# Fitting a nanobody to the groove of a bacterial PDZ domain

A PDZ groove asks its partner to satisfy exposed backbone groups while covering the nonpolar surface beside them. In this target, a PDZ domain-containing protein from Pseudomonadota, the site comprises a loop, the edge of a sheet and a helix, with charges of both signs around the rim.

Target sequence: MQQRLGIGFEFSKKTTGAHVLQVEQQSIAESAGLQAGVVILEMAGSTLKESNDVIDAVKRQAPGTWLPLKVMREGMITEIIAKFPPLAK

Starting nanobody: QVQLVESGGGLVQAGGSLRLACIASGRTSRLKVMAWFRQAPGKEREFVAAINWSDGRTYYGESVKGRFTISRDNAKNTVYLQMNRLKPEDTAVYFCAARVIFYDSDNNESDYNFWGQGTQVTVSS

Predicted starting complex, target first:
């Protein structure tokens, strides 16, 4: 199964981040506490500069590893962890 | 609303080439990604290729990498699939798909909101 975080988003240079619009039920994103309305600013310590950065970060994430996200919610910046499960048999 | 219409399908001998086109119409100003999927008889629909509408970055399924090329013409709201060195295993109905938001992957068919009717590609041995 191809790894995914489970988000739909918009990206705008004005707002500098991935604006989460949708979070899939029972996804890694949901388990990490992402919600619609959150802005993801960094993934794995790297500032998101364009929409492809999100896809690239997820593709680079090995199964069974953790992906730190810097997020902004209601003007407050926090860090959350997206935990990617090990490969299923 | 976005409408997608595929063309360019047909019958071709193994080793041959075909070029598919998908023209988007309607509210196309917000298109973010366009993609091709295919479905062979008795199989699940399979991701073929995708292209980011704004920057032209491409993604390919493993079975077609190196043989197929996805491209776009933003002025014509058209995406193309150049299929080279075709094999009988490439026989399928090819579907154009589009979405108006980004997702964190390109190959999940459930993330695509707009679909064409499909065009048949048949590769004879």
């Amino acid at each position: 199964m191809q790894q995914r975080l489970g988000i739909g988003f918009e990206f705008s240079k004005k707002t500098t981040g991935a604006h989460v619009l949708q979070v899939e039920q029972q996804s890694i994103a949901e388990s990490a506490g992402l919600q619609a309305g959150v802005v993801i600013l960094e993934m794995a310590g790297s500032t998101l500069k364009e929409s492809n950065d999100v896809i690239d970060a997820v593709k680079r994430q090995a199964p069974g590893t953790w992906l730190p996200l810097k997020v902004m919610r209601e003007g407050m910046i926090t860090e959350i962890i997206a935990k990617f499960p090990p490969l299923a048999k | 609303q976005v409408q997608l219409v595929e063309s360019g399908g047909g019958l071709v001998q193994a080793g041959g080439s075909l070029r598919l086109a998908c023209i988007a119409s309607g509210r196309t100003s917000r298109l973010k990604v366009m993609a091709w999927f295919r479905q062979a008889p008795g199989k699940e629909r399979e991701f073929v290729a995708a292209i980011n509408w704004s920057d032209g970055r491409t993604y390919y399924g493993e079975s077609v990498k190196g043989r197929f090329t996805i491209s776009r013409d933003n002025a014509k709201n058209t995406v193309y699939l150049q299929m080279n060195r075709l094999k009988p295993e490439d026989t399928a109905v090819y579907f154009c798909a589009a979405r108006v938001i980004f997702y964190d992957s390109d190959n999940n068919e459930s993330d695509y909101n707009f679909w064409g009717q499909g065009t048949q590609v048949t590769v004879s041995s």

Residues are numbered sequentially along each chain, without an antibody numbering scheme, and belong to the nanobody unless marked as the target's. Every structure and binding outcome here comes from prediction, not experiment.

Initially, CDR3 lies along the target's strand at Ile7 to Phe9, CDR2 meets the helix, and Lys32 of CDR1 forms a salt bridge with target Glu10. Each candidate is compared with the parent, the highest-ranking design at that point.

## Candidate 1

Y59K/F102L/S105T alters three contacts. Tyr59 in CDR2 hydrogen-bonds to target Asn52 and rests against target Ile55 and Lys59. In CDR3, Phe102 pairs its backbone with target Phe9 and touches target Phe9 and Ser51, while Ser105 hydrogen-bonds to target Arg4.

The combination is predicted to impair binding severely, and no reliable complex emerges. Losing two aromatic rings is a plausible cause, as is placing a lysine near target Lys59, but the effects cannot be separated.

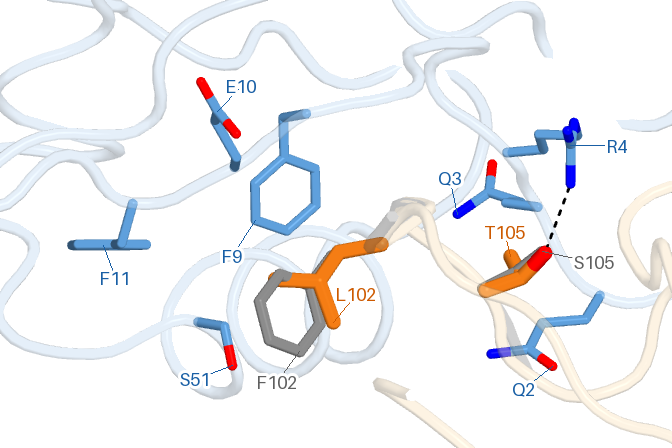
F102L/S105T near target Arg4, Phe9 and Ser51, with old side chains gray, new ones orange and target residues blue. Only one of the repeated predictions is pictured each time, with dashes for its possible hydrogen bonds; a bond that most other predictions lack is treated as absent in the text.

## Candidate 2

F102Y adds a hydroxyl to the ring lying against target Phe9 and Ser51.

The candidate ranks about level with the parent, which is retained. Tyr102 keeps the backbone pairing and also reaches target Glu10 and Phe11. The hydroxyl seems to be accommodated without offering a clear advantage.

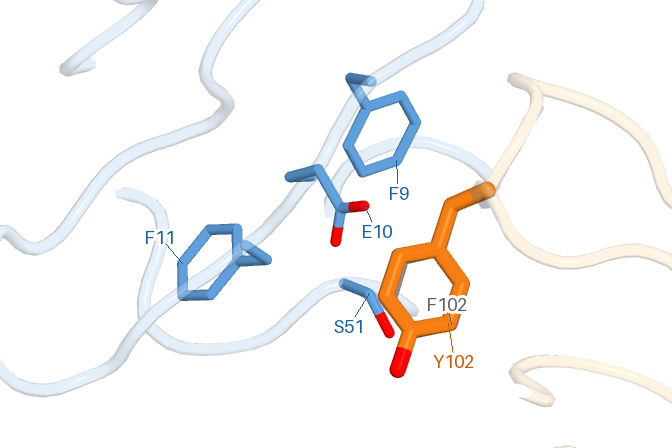
F102Y beside target Phe9, Glu10, Phe11 and Ser51.

## Candidate 3

F102L, now alone, replaces that same ring with a branched aliphatic group.

This is a much poorer predicted binder, with no dependable placement on the target. Hydrophobicity alone is apparently insufficient: a broad, flat side chain probably fits better against target Phe9. This mutation could by itself account for candidate 1.

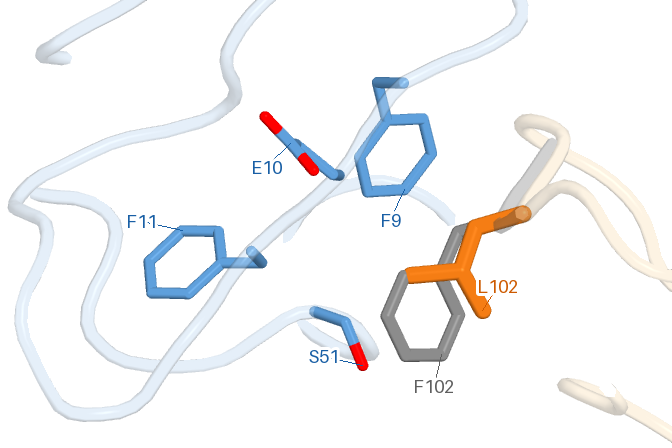
F102L with target Phe9, Glu10, Phe11 and Ser51.

## Candidate 4

D55S/Y103N/D111M spans CDR2 and CDR3. Asp55 hydrogen-bonds to target Asn52 but sits near the like-charged target Glu50. Tyr103 covers target Ile7 and Gly8 and hydrogen-bonds to target Gln22, and Asp111 forms a salt bridge with target Arg4.

The candidate ranks far worse, and its binding mode is unresolved. Losing the ring over the strand or the salt bridge could be responsible, though no mutation is isolated.

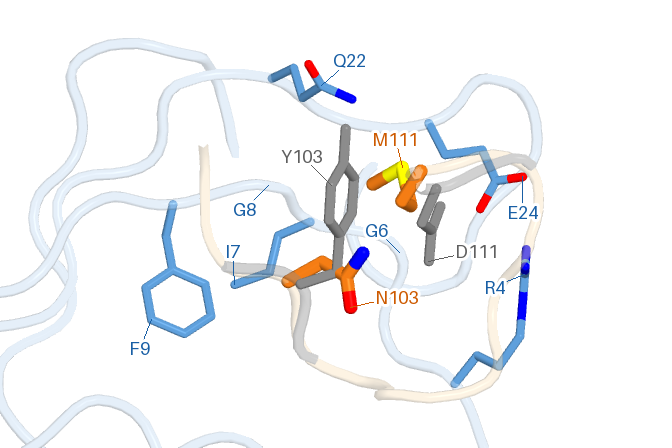
Y103N/D111M near target Arg4, Ile7, Gly8 and Gln22.

## Candidate 5

I101S shortens a CDR3 side chain that nestles against target Gly8, Leu21 and Gln22.

The variant is expected to be a much weaker binder and finds no convincing position. Glycine, lacking a side chain, leaves room that isoleucine can fill while meeting target Leu21. Serine is probably too small and polar to do so.

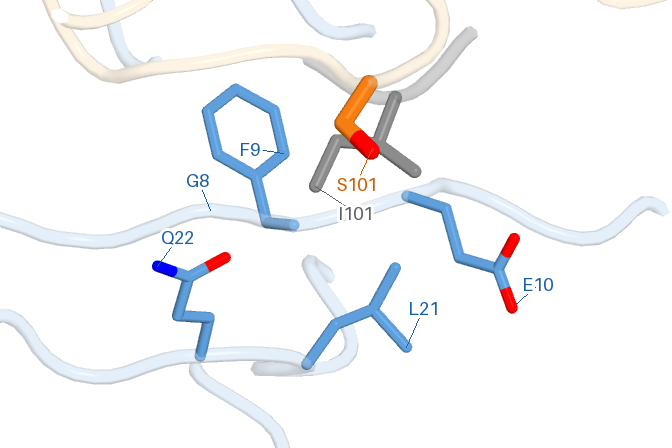
I101S beside target Gly8, Leu21 and Gln22.

## Candidate 6

Y59S/F102K replaces the rings that contact the target's Ile55 and Lys59 on the helix and its Phe9 on the strand.

The pair ranks far lower, with no trustworthy docking. Serine offers little surface, and lysine brings charge to a largely nonpolar contact; either could be costly.

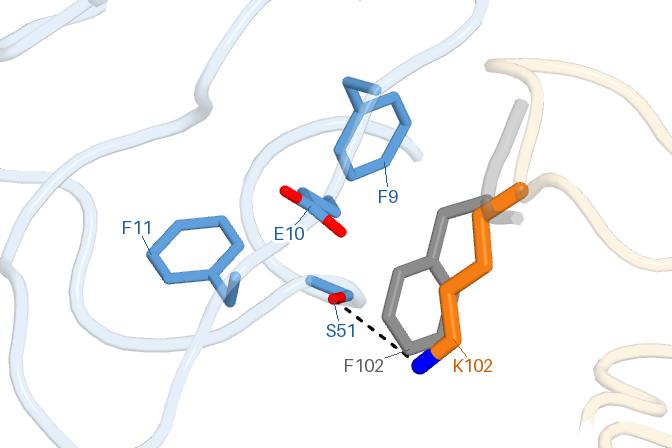
F102K near target Phe9, Phe11 and Ser51.

## Candidate 7

N52F/F102D/S105D changes Asn52 in CDR2, which hydrogen-bonds to the target's own Asn52, along with Phe102 against target Phe9 and Ser105 beside target Arg4.

These mutations are predicted to impair binding greatly, leaving the complex undefined. Exchanging the ring at 102 for a carboxylate is a likely contributor, so little can be concluded about the other two positions.

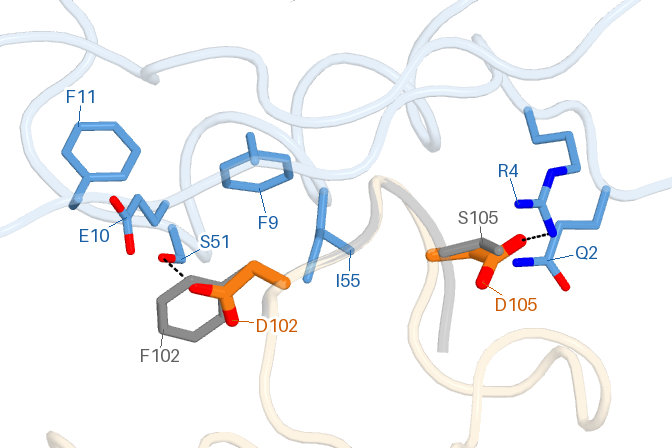
F102D/S105D with target Arg4, Phe9 and Ser51.

## Candidate 8

N107D converts an amide to a carboxylate at a CDR3 position that hydrogen-bonds to target Gln2.

The mutation is predicted to improve binding, and this candidate becomes the parent. Asp107 lies against target Gln2 and hydrogen-bonds to its backbone. Ser105 now touches that glutamine too, and the backbone of Asp106 bonds to it. A charged acceptor may hold the target's N-terminal segment more firmly against the loop.

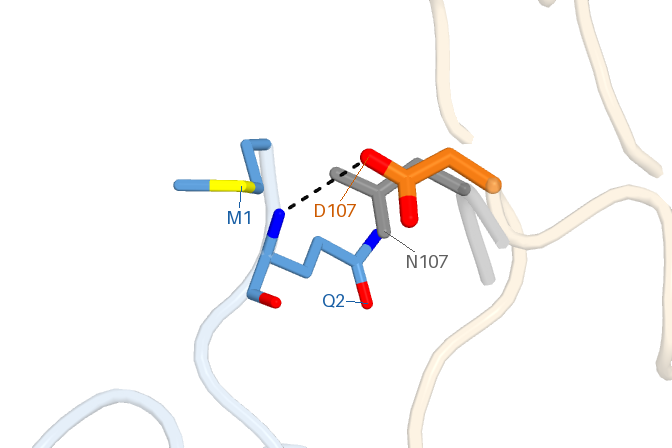
N107D beside target Met1 and Gln2.

## Candidate 9

R57L/D104Y/S105N changes Arg57 in CDR2, which touches target Asn52 and forms a salt bridge with target Asp56, although near target Lys59. Asp104 hydrogen-bonds to the backbone of target Leu5, Gly6 and Ile7, and Ser105 contacts target Gln2 and Arg4.

The result is a far poorer predicted binder without a credible bound arrangement. Asp104 resembles the terminal carboxylate of a typical PDZ ligand, a role tyrosine is unlikely to fill. The loss of Arg57 or the change at 105 may also matter.

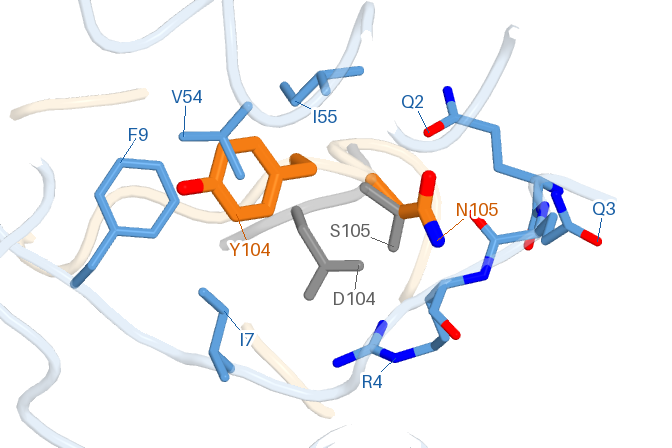
D104Y/S105N laid onto the earlier design's pose, near target Gln2, Arg4 and Ile7.

## Candidate 10

D55S/F102Y combines removal of the carboxylate near target Glu50, which also bonds to target Asn52, with a hydroxyl on the ring against target Phe9.

This candidate ranks better and takes over as the parent. Ser55 preserves the hydrogen bond without the like-charge pairing, Tyr102 reaches target Phe11, and Tyr59 gains a hydrogen bond to target Asp56. Since F102Y alone made little difference, relief of repulsion is the likelier explanation.

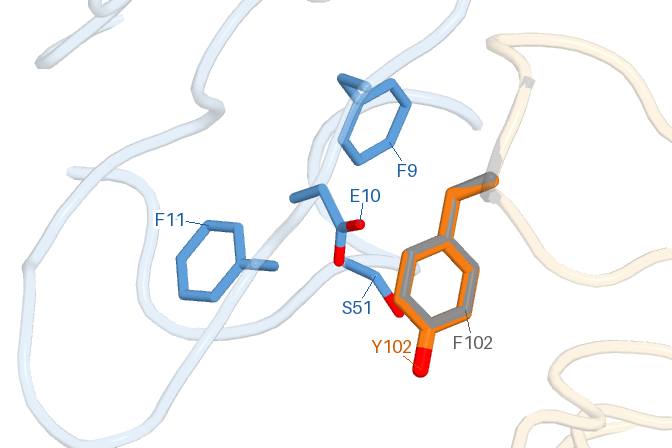
F102Y with target Phe9, Phe11 and Ser51.

## Candidate 11

Y102F removes the hydroxyl from the ring touching target Phe9, Phe11 and Ser51, leaving Ser55 in place.

Predicted binding is essentially unchanged, so the parent keeps Tyr102. Phenylalanine maintains those contacts and also meets target Glu10. The two rings appear interchangeable, which points to D55S as the source of the preceding gain.

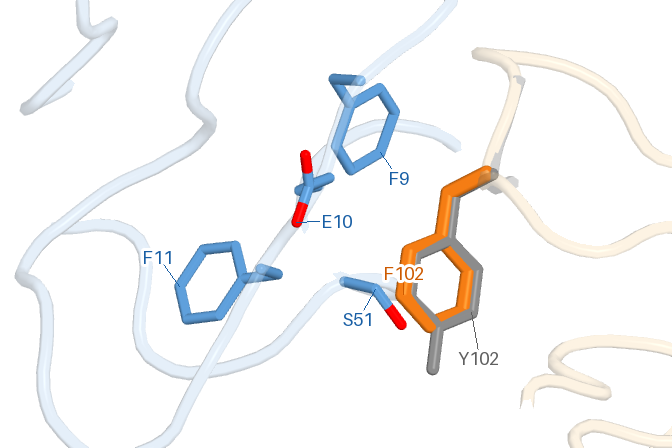
Y102F beside target Phe9, Glu10, Phe11 and Ser51.

## Candidate 12

Y102A/S105E/D111E trims away the ring against target Phe9 and lengthens two partners of target Arg4: the hydrogen-bonding Ser105 and the salt-bridging Asp111.

The candidate ranks much lower, and the prediction cannot place it with confidence. Glutamate might complement arginine, but any such benefit could be hidden by the cavity that alanine would leave.

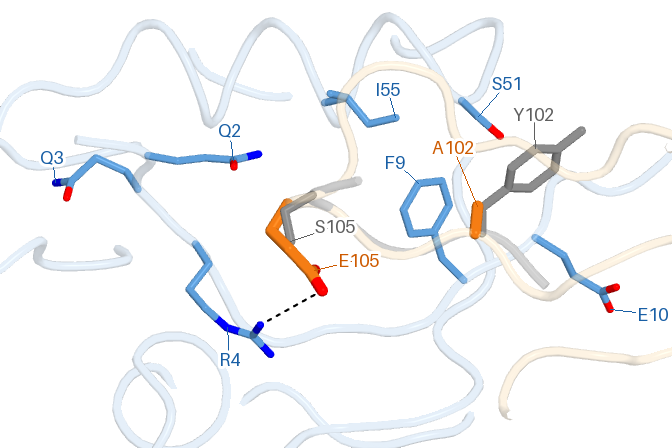
Y102A/S105E near target Gln2, Arg4, Phe9 and Ser51.

## Candidate 13

I101R/Y102F/D106Y changes Ile101, against target Gly8 and Leu21; Tyr102, against target Phe9; and Asp106, which only grazes target Gln2 and Ile55.

This design is expected to be a weaker binder, and the parent stands. Arg101 retains target Leu21 and hydrogen-bonds to target Gln22 but leaves target Gly8. Tyr106 lies against target Ile55 and bonds to target Asn52, while Tyr59 loses its bond to that asparagine. Because Y102F alone is neutral, the cost probably comes from a poorer fit at 101, competition from Tyr106, or both.

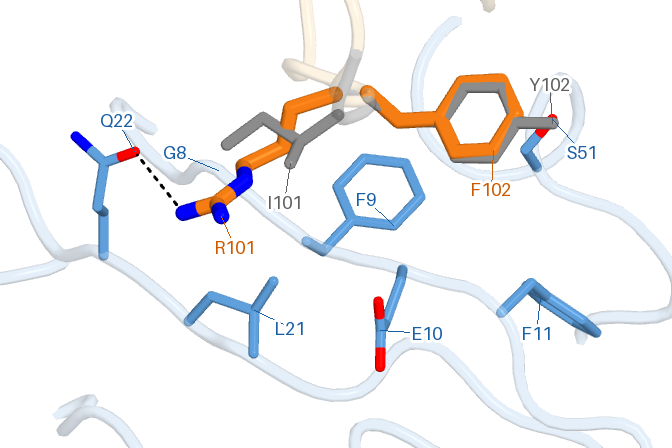
I101R/Y102F with target Gly8, Phe9, Leu21 and Gln22.

## Candidate 14

R99P/V100T/D106T alters three CDR3 residues at the margin of the interface. Arg99 and Val100 have no persistent target contact, and Asp106 merely brushes target Gln2 and Ile55.

The candidate is a far better predicted binder and becomes the parent. Thr106 hydrogen-bonds to target Gln2 through backbone and side chain, Thr100 lightly touches target Glu10, and Pro99 stays clear of the target. Lys32 regains its salt bridge with target Glu10, Ile101 again meets target Gln22, and Tyr59 settles against target Asp56. Meanwhile, Asn52 and Tyr59 lose their bonds to target Asn52, and Asp104 loses its backbone pairing with target Ile7.

Proline may stiffen the loop in a suitable shape, and threonine may secure the target's N-terminal segment, but the gain belongs to the set.

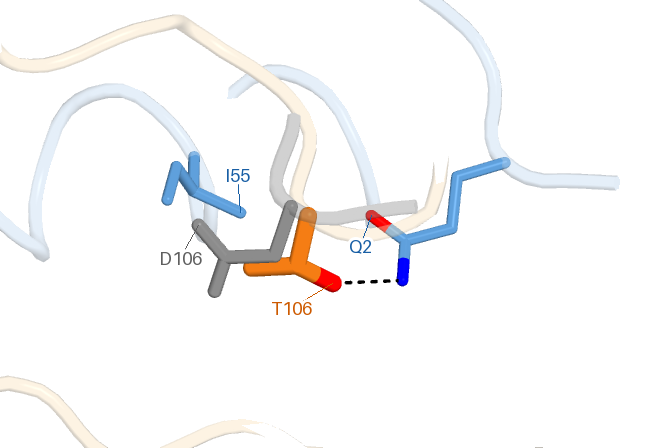
D106T near target Gln2 and Ile55.

## Candidate 15

S55D/P99R reverts Ser55, which hydrogen-bonds to target Asn52, and Pro99, which has no lasting contact.

This variant ranks far worse. Asp55 keeps the hydrogen bond but again approaches target Glu50. Asn52 and Tyr59 recover their bonds to target Asn52 and Tyr103 touches target Ile7, yet Tyr59 loses target Asp56 and Lys59. Renewed repulsion fits the earlier result at 55. A more flexible loop may add to the penalty, although contacts alone cannot show this.

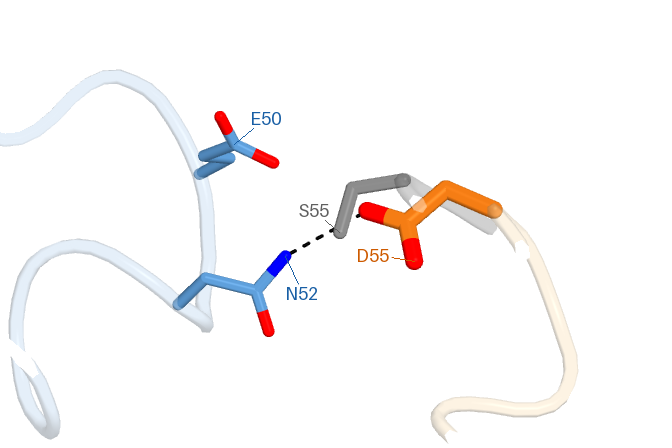
S55D beside target Glu50 and Asn52.

## Candidate 16

Y102Q substitutes a flexible amide for the ring touching target Phe9, Glu10, Phe11 and Ser51.

The mutation is predicted to impair binding and is not adopted. Gln102 keeps its backbone pairing and contact with target Phe9 and hydrogen-bonds to target Ser51, but no longer reaches target Glu10 or Phe11. Asp104 recovers its backbone pairing with target Ile7, while Lys32 loses its salt bridge. The new hydrogen bonds apparently do not make up for these losses.

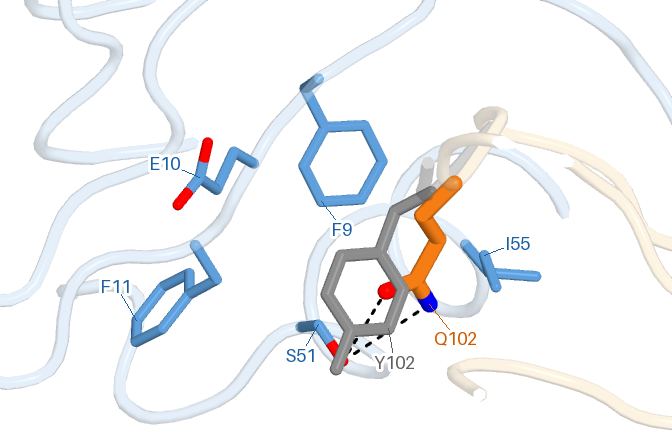
Y102Q with target Phe9, Glu10, Phe11 and Ser51.

## The resulting design and the target's preferences

Candidate 14 is the best overall. It carries D55S/R99P/V100T/F102Y/D106T/N107D, ranks far above the starting nanobody and has a confidently modelled interface.

Final nanobody: QVQLVESGGGLVQAGGSLRLACIASGRTSRLKVMAWFRQAPGKEREFVAAINWSSGRTYYGESVKGRFTISRDNAKNTVYLQMNRLKPEDTAVYFCAAPTIYYDSTDNESDYNFWGQGTQVTVSS

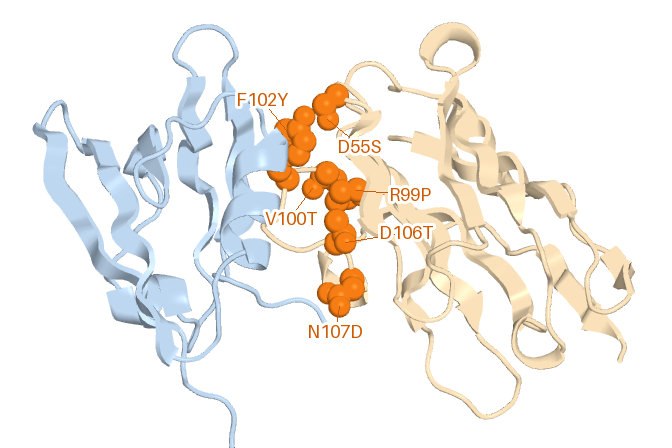
The final complex, with the target pale blue, the nanobody pale orange and side chains that differ from the start as orange spheres.

The predictions favor a CDR3 that pairs with the target's strand and covers the surface beside it. Position 102 suits phenylalanine or tyrosine against target Phe9, and position 101 suits a substantial nonpolar group such as isoleucine over target Gly8 and Leu21. At the rim, the models prefer Asp107 by the backbone of target Gln2 and neutral Ser55 near target Glu50. Pro99, Thr100 and Thr106 are favored as a group.

Other contacts appear worth keeping, though none is tested alone: Asp104 in the target's backbone loop, Tyr103 over target Gly8, Tyr59 along the helix, and the salt bridges from Lys32, Arg57 and Asp111 to target Glu10, Asp56 and Arg4, respectively. The predictions argue against losing the ring at 102, putting a small polar residue at 101, or placing negative charge beside target Glu50.